# Substitutions in a nanobody against a Marseillevirus protein

The target is a DUF5858 domain-containing protein from an unclassified Marseillevirus.

Target sequence: MFRVTQNIHFHLPDSDITIPFVFTKKEEVQEFCKFCDALFEDSEYVFEWEEESSGNVFSLNADVDTLVITVHNKTGLSVEWRLDVSRSVKRSFKGAKNNISKFLE

Starting nanobody, numbered sequentially: QVQLQESGGGLVQAGGSLRLSCAASGGDPLFLQMAWFRQAPGKAREFAAGIYYASGKTDYEDSVKGRFTISRDNAKNTMYLQMNSLKPEDTAVYYCAAVDTGVGSRRKKEEDYDYWGKGTQVTVSS

The predicted pose of the binder on its target:
């Protein structure tokens, strides 16, 4: 059964956060890798997926200097993290990409 | 049995405005991305505007940017297209399209969408 979890930890000036990204399809891992590449190149890219067990929809939205992470639940409530795309943020996604890309063979 | 139904089309003079709606029924699906496509006479159906579920981020074809505004109401599974400053070249059948599951990435191609409405005619007279 295909199921991959990537806990991505962000060291921010005022706080640390960890966001678990769960993928149950190879195409989700493929799109995550494409998102990471866009982030490394400072390119715009949006990747959204439904997390199977919760039904929550996650969004990774790269917009040049800004990364917006959104979690949207079935009742319409959402949580948003707006991050500057720093070297630290890119390093976190590079580590995650390296770990997860092995599931693409 | 998910069905998409467009409404709001019609005849309007150049410079006018129309607001299209697309309502979903059957099954109450989650649409990760919804879009409007249009097909002008004798042409292929083409992407006009798209909107994401969670982020609400929008994307527009260059020819409509600044004149068209896409929006959605996730609670009602309804999408809207506000069309301002209409031109005769906007004359087309407008189709609602959606993807209900899987990966929501930038989708501008007809084959990227699983559900389609029957279309609504917009005619802009000069």
């Amino acid at each position: 059964m295909f199921r991959v979890t990537q806990n991505i930890h962000f060291h921010l000036p005022d706080s640390d956060i960890t966001i678990p990204f769960v993928f149950t399809k190879k195409e989700e891992v493929q799109e995550f890798c494409k998102f990471c590449d866009a982030l490394f190149e400072d390119s715009e890219y949006v990747f959204e997926w439904e997390e199977e067990s919760s039904g929550n929809v996650f969004s990774l939205n790269a917009d040049v200097d800004t990364l917006v992470i959104t979690v949207h639940n079935k009742t319409g409530l959402s949580v948003e993290w707006r991050l500057d795309v720093s070297r630290s943020v890119k390093r976190s996604f590079k580590g995650a990409k390296n770990n997860i890309s092995k599931f693409l063979e | 049995q998910v069905q998409l139904q467009e409404s709001g089309g019609g005849l309007v003079q150049a410079g006018g405005s129309l607001r299209l709606s697309c309502a979903a029924s059957g099954g109450d699906p989650l649409f990760l991305q919804m879009a409007w496509f249009r097909q002008a006479p004798g042409k292929a159906r083409e992407f006009a505007a798209g909107i994401y579920y969670a982020s609400g981020k929008t994307d527009y074809e260059d020819s409509v940017k600044g004149r068209f505004t896409i929006s959605r109401d996730n609670a009602k599974n309804t999408m809207y297209l506000q069309m301002n400053s209409l031109k005769p070249e906007d004359t087309a059948v407008y189709y609602c399209a959606a993807v209900d599951t899987g990966v929501g990435s930038r989708r501008k191609k007809e084959e990227d969408y699983d559900y389609w409405g029957k279309g609504t005619q917009v005619t802009v007279s000069s």

Every structure and binding outcome here comes from prediction rather than experiment.

## Tyr53Val and Ala54Glu

The binder's CDR2 residues Tyr53 and Ala54 rest against target Val57 and His72, and their backbones hydrogen-bond to target Glu48. Which way does affinity move with Tyr53Val and Ala54Glu?

Prediction: Sharply downward. No reliable pose emerges. Lost aromatic packing or an acid near target Glu48 could be responsible.

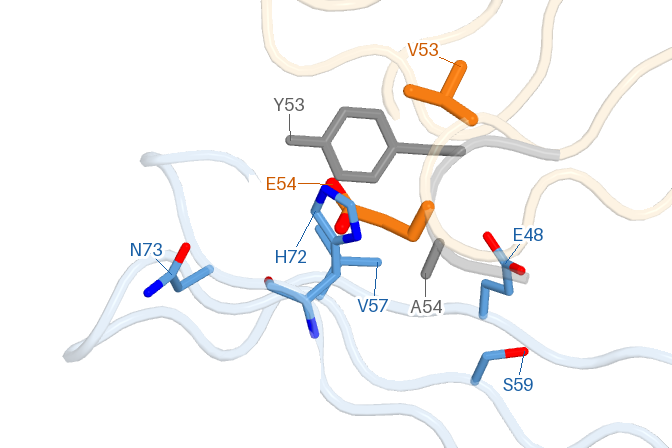
Tyr53Val and Ala54Glu laid onto the earlier pose near target Glu48, Val57 and His72, with old side chains gray, new ones orange and target residues blue. Throughout, dashed lines are the polar contacts of just the one model drawn; the discussion ignores those that don't recur across predictions.

## Ser55Asp

Ser55 in CDR2 hydrogen-bonds to target Glu48 through both backbone and hydroxyl. Would Ser55Asp be preferred over the running best?

Prediction: No, the starting design binds far better. The variant cannot be placed confidently, probably because aspartate replaces a hydrogen-bond donor with a charge that repels Glu48.

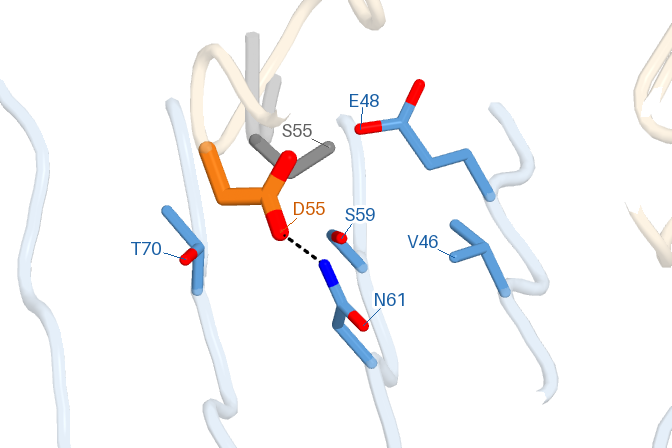
Ser55Asp beside target Glu48, Ser59 and Asn61.

## Gly102Pro

Gly102 in CDR3 only grazes target Lys25, Glu27 and Glu48. Is Gly102Pro affinity-enhancing, affinity-reducing or neutral?

Prediction: Affinity-enhancing, and this design becomes the running best. Pro102 settles against target Glu28. Binder Ser105 gains packing with target Tyr45 and backbone pairing with Val46, while binder Val103 loses its packing against target Glu28, Glu31 and Phe47. Proline may stiffen the loop in a shape suited to the target's strand.

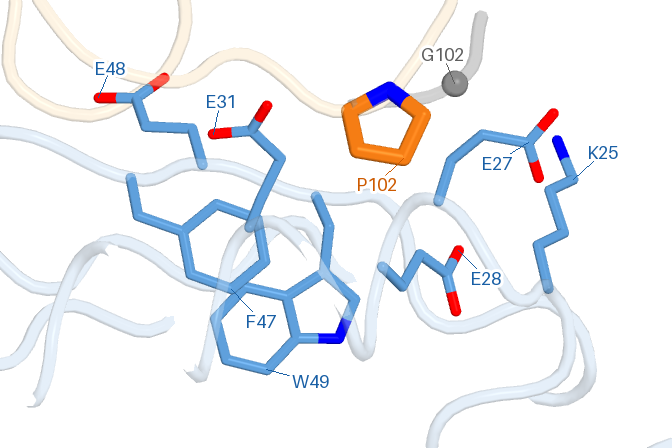
Gly102Pro near target Glu28, Phe47 and Trp49.

## Leu30Ile

Leu30 in CDR1 lies against target Glu50 and Val57. Is Leu30Ile likely to reinforce the interaction?

Prediction: No, it is likely left as is, so Leu30 stays. Isoleucine, similarly sized and nonpolar, touches the same residues.

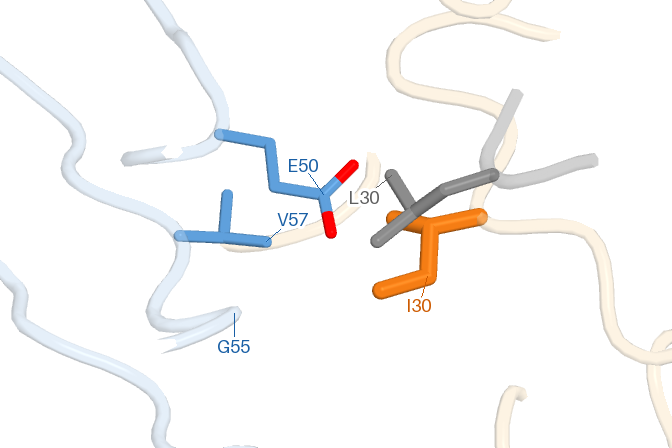
Leu30Ile beside target Glu50 and Val57.

## Ala54Asn

Binder Ala54 now contacts target Val57 and keeps its backbone bond to Glu48. Is it true that Ala54Asn leaves binding unaffected?

Prediction: No, binding drops steeply. No dependable complex forms in the model, suggesting that a larger, polar side chain fits this turn poorly.

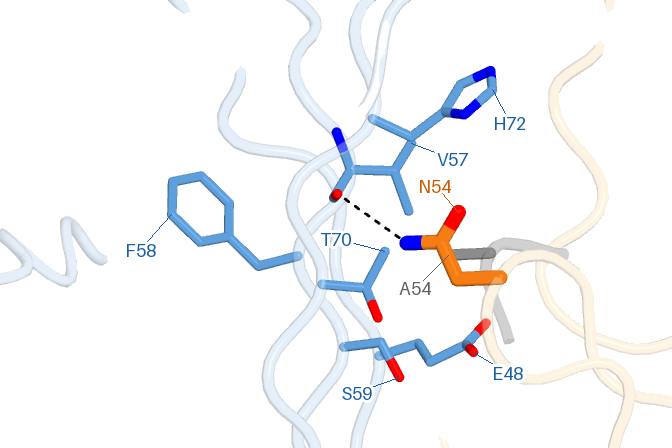
Ala54Asn among target Glu48, Val57 and His72.

## Gly104Ser and Ser105Glu

In CDR3, Gly104 brushes target Glu31, Tyr45 and Val46, while Ser105 leans on Tyr45 and pairs with the Val46 backbone. What is the binding consequence of Gly104Ser with Ser105Glu?

Prediction: Reduced binding. Ser104 hydrogen-bonds to target Glu31 and packs against it, Tyr45 and Phe47, and binder Lys57 gains a hydrogen bond to target Asn61. Glu105, however, loses the packing and backbone pairing, which may outweigh those gains.

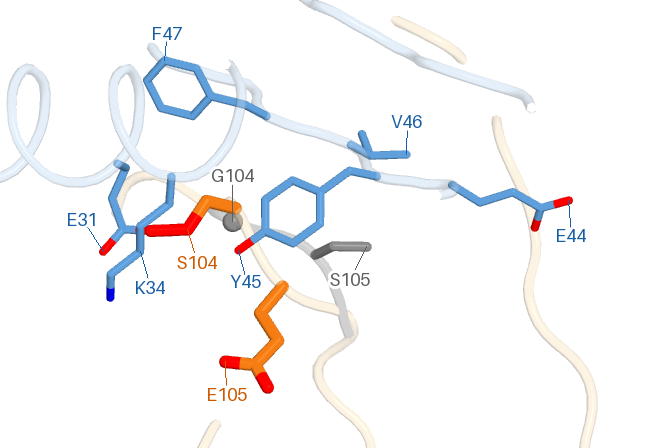
Gly104Ser and Ser105Glu near target Glu31, Tyr45 and Val46.

## Pro102Asp

Binder Pro102 sits against target Glu28. In which direction does Pro102Asp move affinity?

Prediction: Far downward. No convincing pose is found. Aspartate presumably removes proline's rigidity while placing negative charge near target Glu27 and Glu28.

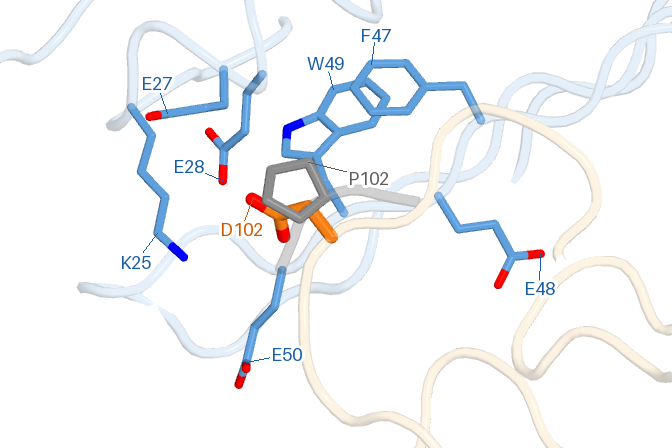
Pro102Asp near target Glu27, Glu28 and Glu48.

## Val103Arg

In the running best, Val103 of CDR3 pairs its backbone with that of target Glu48. Would Val103Arg be preferred for engaging the target?

Prediction: Yes, it binds better and is carried forward. Arg103 loses that pairing and only skims target Glu31 and Val46, while binder Leu32 trades target Val57 for Glu48. These contacts do not explain the gain, though positive charge may suit the acidic surroundings.

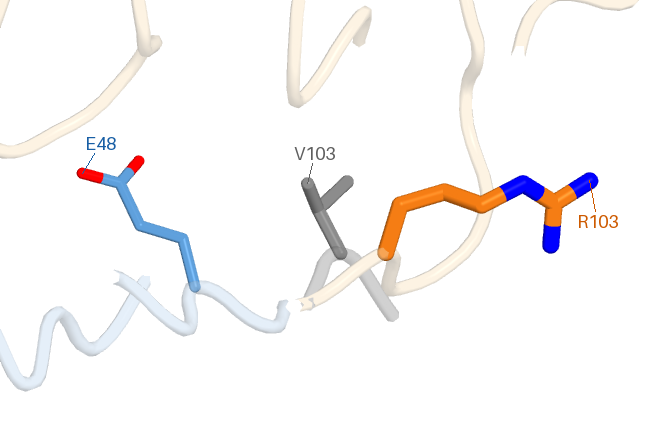
Val103Arg with target Glu48.

## Leu30Ile and Lys108Leu

Binder Leu30 still meets target Glu50 and Val57, whereas Lys108 in CDR3 has no lasting target contact. Are Leu30Ile and Lys108Leu together enhancing, reducing or neutral for affinity?

Prediction: Neutral, so the pair is not kept. Ile30 retains the same partners and Leu108 finds none. Target Tyr45 gains a hydrogen bond with the binder's Gly104 backbone but loses its packing with binder Ser105.

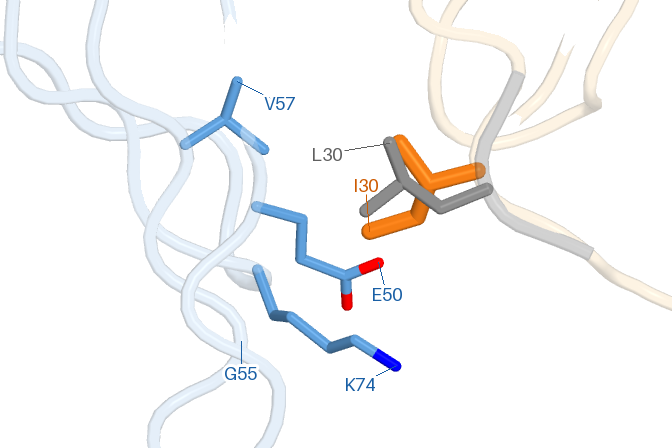
Leu30Ile near target Glu50, Val57 and Lys74.

## Gly104Ser

The backbone of binder Gly104 now hydrogen-bonds to target Glu31. Is Gly104Ser alone likely to strengthen the interaction?

Prediction: No, it likely undermines it. Serine adds hydrogen bonding to Glu31 and packing against target Tyr45 and Phe47, so the contacts do not account for the loss. The loop may need a backbone shape that glycine adopts more easily.

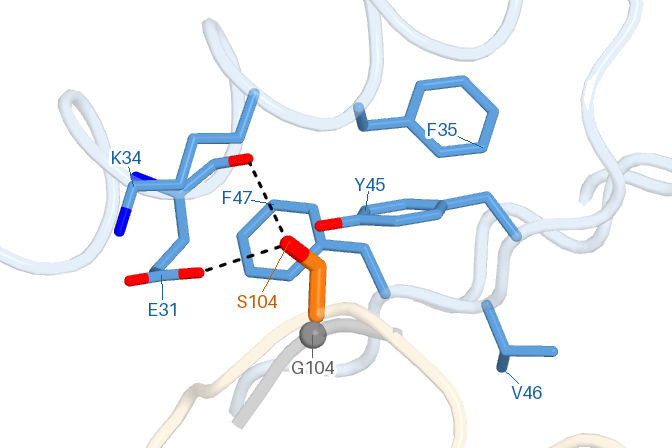
Gly104Ser among target Glu31, Tyr45 and Phe47.

## Ser105Gly and Lys108Leu

Binder Ser105 touches target Tyr45 and pairs with the Val46 backbone, while binder Lys108 has no steady partner. Would Ser105Gly with Lys108Leu leave binding unaffected?

Prediction: No, binding rises, and both substitutions join the running best. Gly105 gives up Tyr45 but keeps the pairing, and Leu108 makes no steady contact. Glycine may ease the loop's fit, though neither substitution is tested alone.

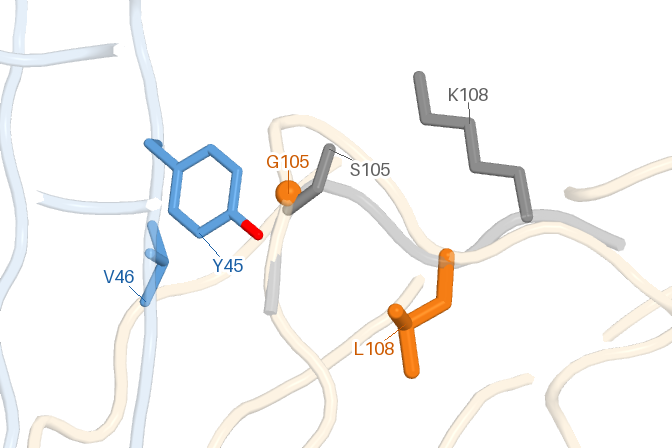
Ser105Gly and Lys108Leu with target Tyr45 and Val46.

## Gly104Lys and Gly105Val

The binder's Gly104 and Gly105 make backbone hydrogen bonds to target Glu31 and Val46, respectively. How would you summarise the effect of Gly104Lys with Gly105Val?

Prediction: Greatly reduced binding. The design has no trustworthy pose. Added bulk probably crowds a segment that approaches the target through its backbone.

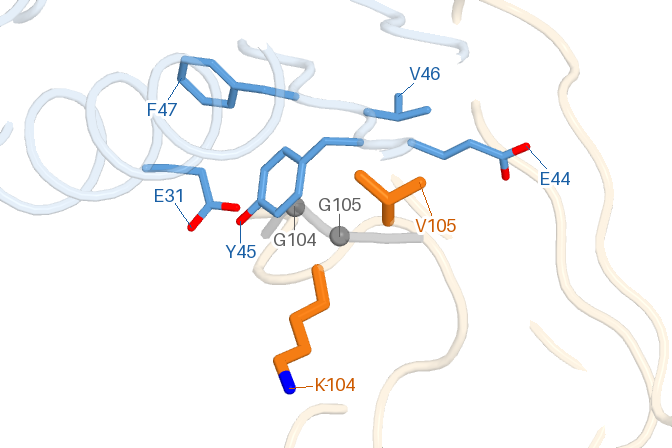
Gly104Lys and Gly105Val near target Glu31, Tyr45 and Val46.

## Leu30Ile with the altered CDR3

Binder Leu30 remains against target Glu50 and Val57. Where does affinity go with Leu30Ile in this background?

Prediction: Nowhere; it stays about the same, and Leu30 is retained. The contacts are again preserved, suggesting that this spot accepts either branching pattern.

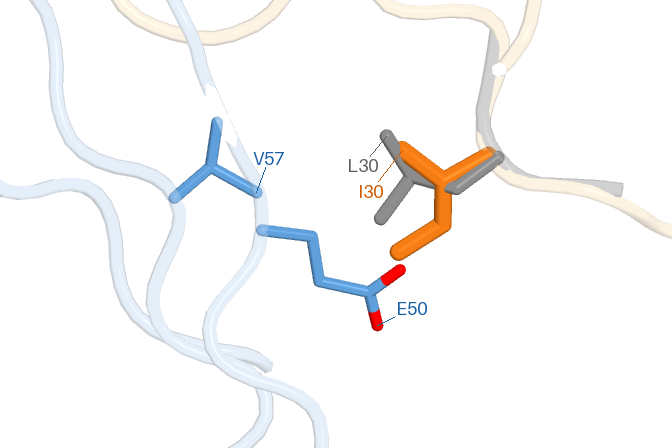
Leu30Ile with target Glu50 and Val57.

## Gly104Ala

Binder Gly104 holds target Glu31 through a backbone hydrogen bond. Would Gly104Ala be favored over the running best?

Prediction: No, the running best binds better. Alanine keeps the bond and adds packing against target Glu31, Tyr45 and Phe47. As with serine, extra contact does not help, which points to glycine's conformational freedom.

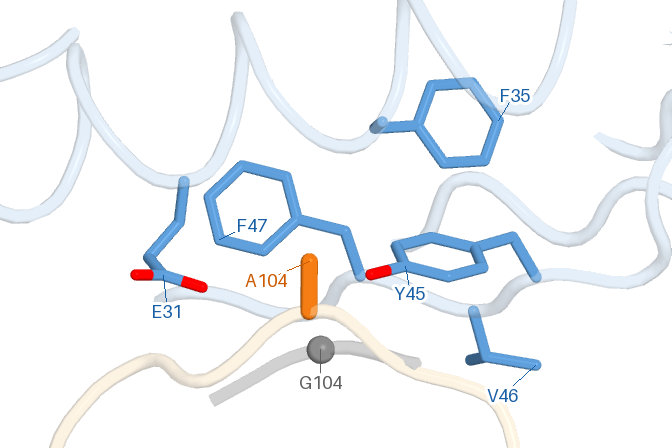
Gly104Ala beside target Glu31, Tyr45 and Phe47.

## Gly104Tyr and Gly105Arg

Binder Gly104 and Gly105 reach target Glu31 and Val46 with their backbones. How would you classify Gly104Tyr with Gly105Arg?

Prediction: Strongly affinity-reducing. No credible pose results. Large side chains likely disrupt the loop's fit, whatever attraction arginine offers.

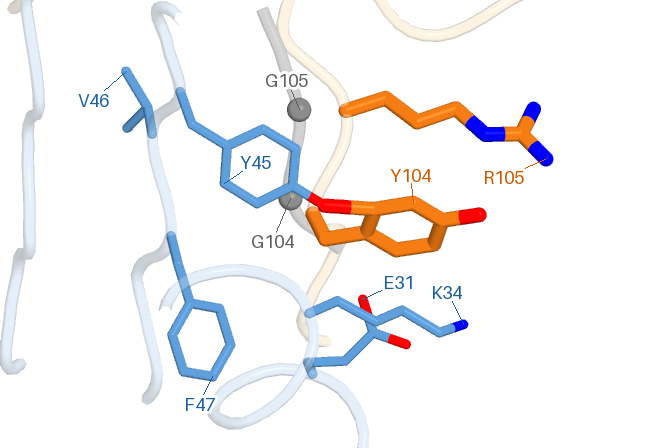
Gly104Tyr and Gly105Arg near target Glu31, Val46 and Phe47.

## Ser55Gln

Binder Ser55 still hydrogen-bonds to target Glu48 through backbone and side chain. Is the interaction likely to be reinforced by Ser55Gln?

Prediction: No, it is likely undermined severely. The binder's placement becomes uncertain. Glutamine is uncharged, so together with aspartate it suggests that serine's small size and hydroxyl position matter beyond charge.

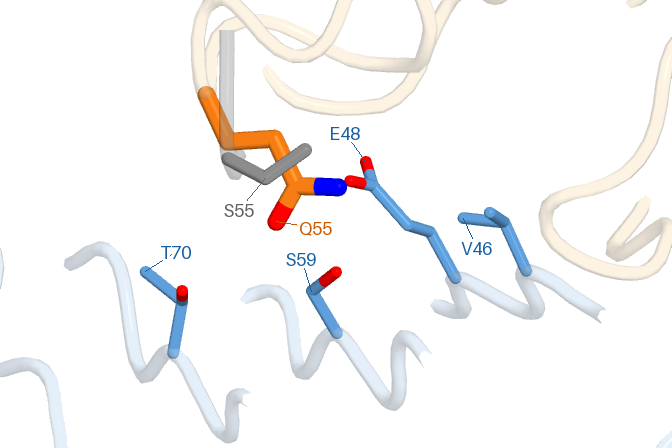
Ser55Gln laid onto the earlier pose near target Val46, Glu48 and Ser59.

## Gly105Thr

Binder Gly105 pairs with the backbone of target Val46. Is it true that Gly105Thr makes no difference to binding?

Prediction: No, binding drops. The pairing survives and binder Gly104 gains a backbone bond to target Tyr45, but binder Arg106 loses its salt bridge with target Glu44. Branched threonine may nudge the loop out of position.

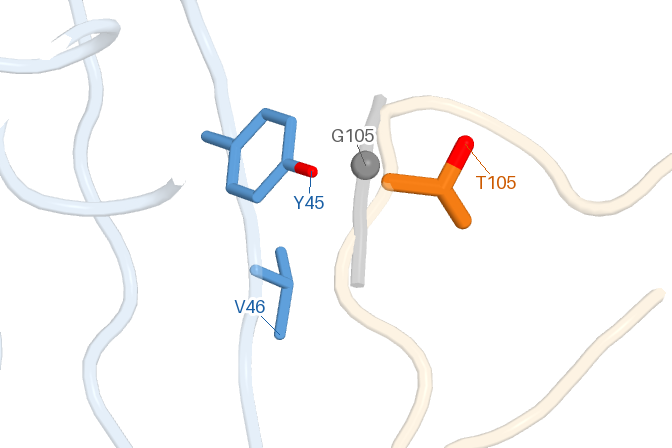
Gly105Thr beside target Tyr45 and Val46.

## Leu32Phe and Gly104Asp

Leu32 in CDR1 nestles against target Glu48 and Trp49, and binder Gly104 bonds to target Glu31. What do Leu32Phe and Gly104Asp together mean for binding?

Prediction: Much reduced binding. Phe32 additionally reaches target Glu50 and Val57, but Asp104 lies close to the like-charged target Glu31, and the Arg106 salt bridge and binder Lys57's packing against target Asn61 are lost. Repulsion is a plausible cause, although phenylalanine may contribute.

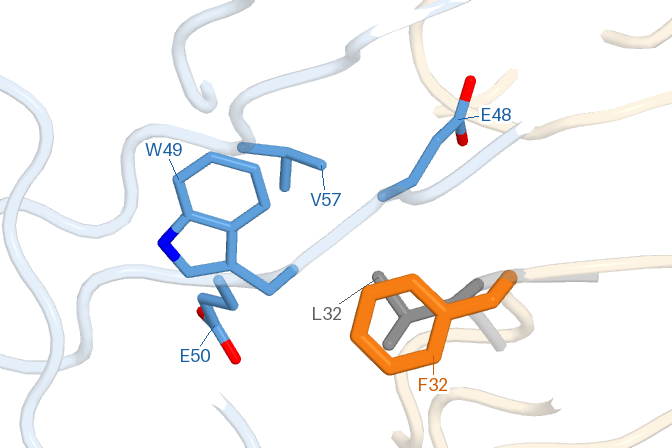
Leu32Phe among target Glu48, Trp49, Glu50 and Val57.

## What this target wants from a binder

The best design overall carries Gly102Pro, Val103Arg, Ser105Gly and Lys108Leu. It has a confidently modelled interface and is predicted to bind far better than the starting nanobody.

Final sequence: QVQLQESGGGLVQAGGSLRLSCAASGGDPLFLQMAWFRQAPGKAREFAAGIYYASGKTDYEDSVKGRFTISRDNAKNTMYLQMNSLKPEDTAVYYCAAVDTPRGGRRLKEEDYDYWGKGTQVTVSS

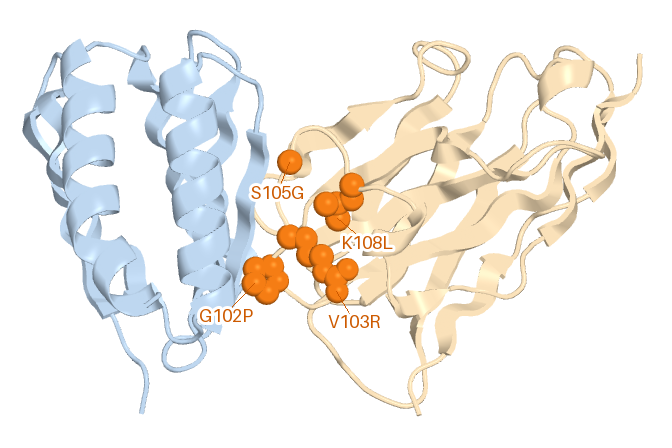
The final complex, with the target pale blue, the binder pale orange and the substituted side chains as orange spheres.

The predictions favor a CDR2 turn that hydrogen-bonds to target Glu48, with Tyr53, a small Ala54 and the short hydroxyl of Ser55, flanked by Tyr52 and Lys57 against target Val46. In CDR1, leucine or isoleucine serves at position 30, and Leu32 covers target Glu48 and Trp49.

In CDR3, they favor proline at 102 against target Glu28, Phe47 and Trp49, arginine over valine at 103, and glycines at 104 and 105 for backbone bonds to target Glu31 and Val46. Binder Arg106 adds a salt bridge to target Glu44, while Leu108 has no demonstrated role of its own.

The predictions disfavor acidic side chains near the target's glutamates, larger residues at binder positions 54 and 55, and replacing the glycines at 104 and 105, even when the replacement adds contacts.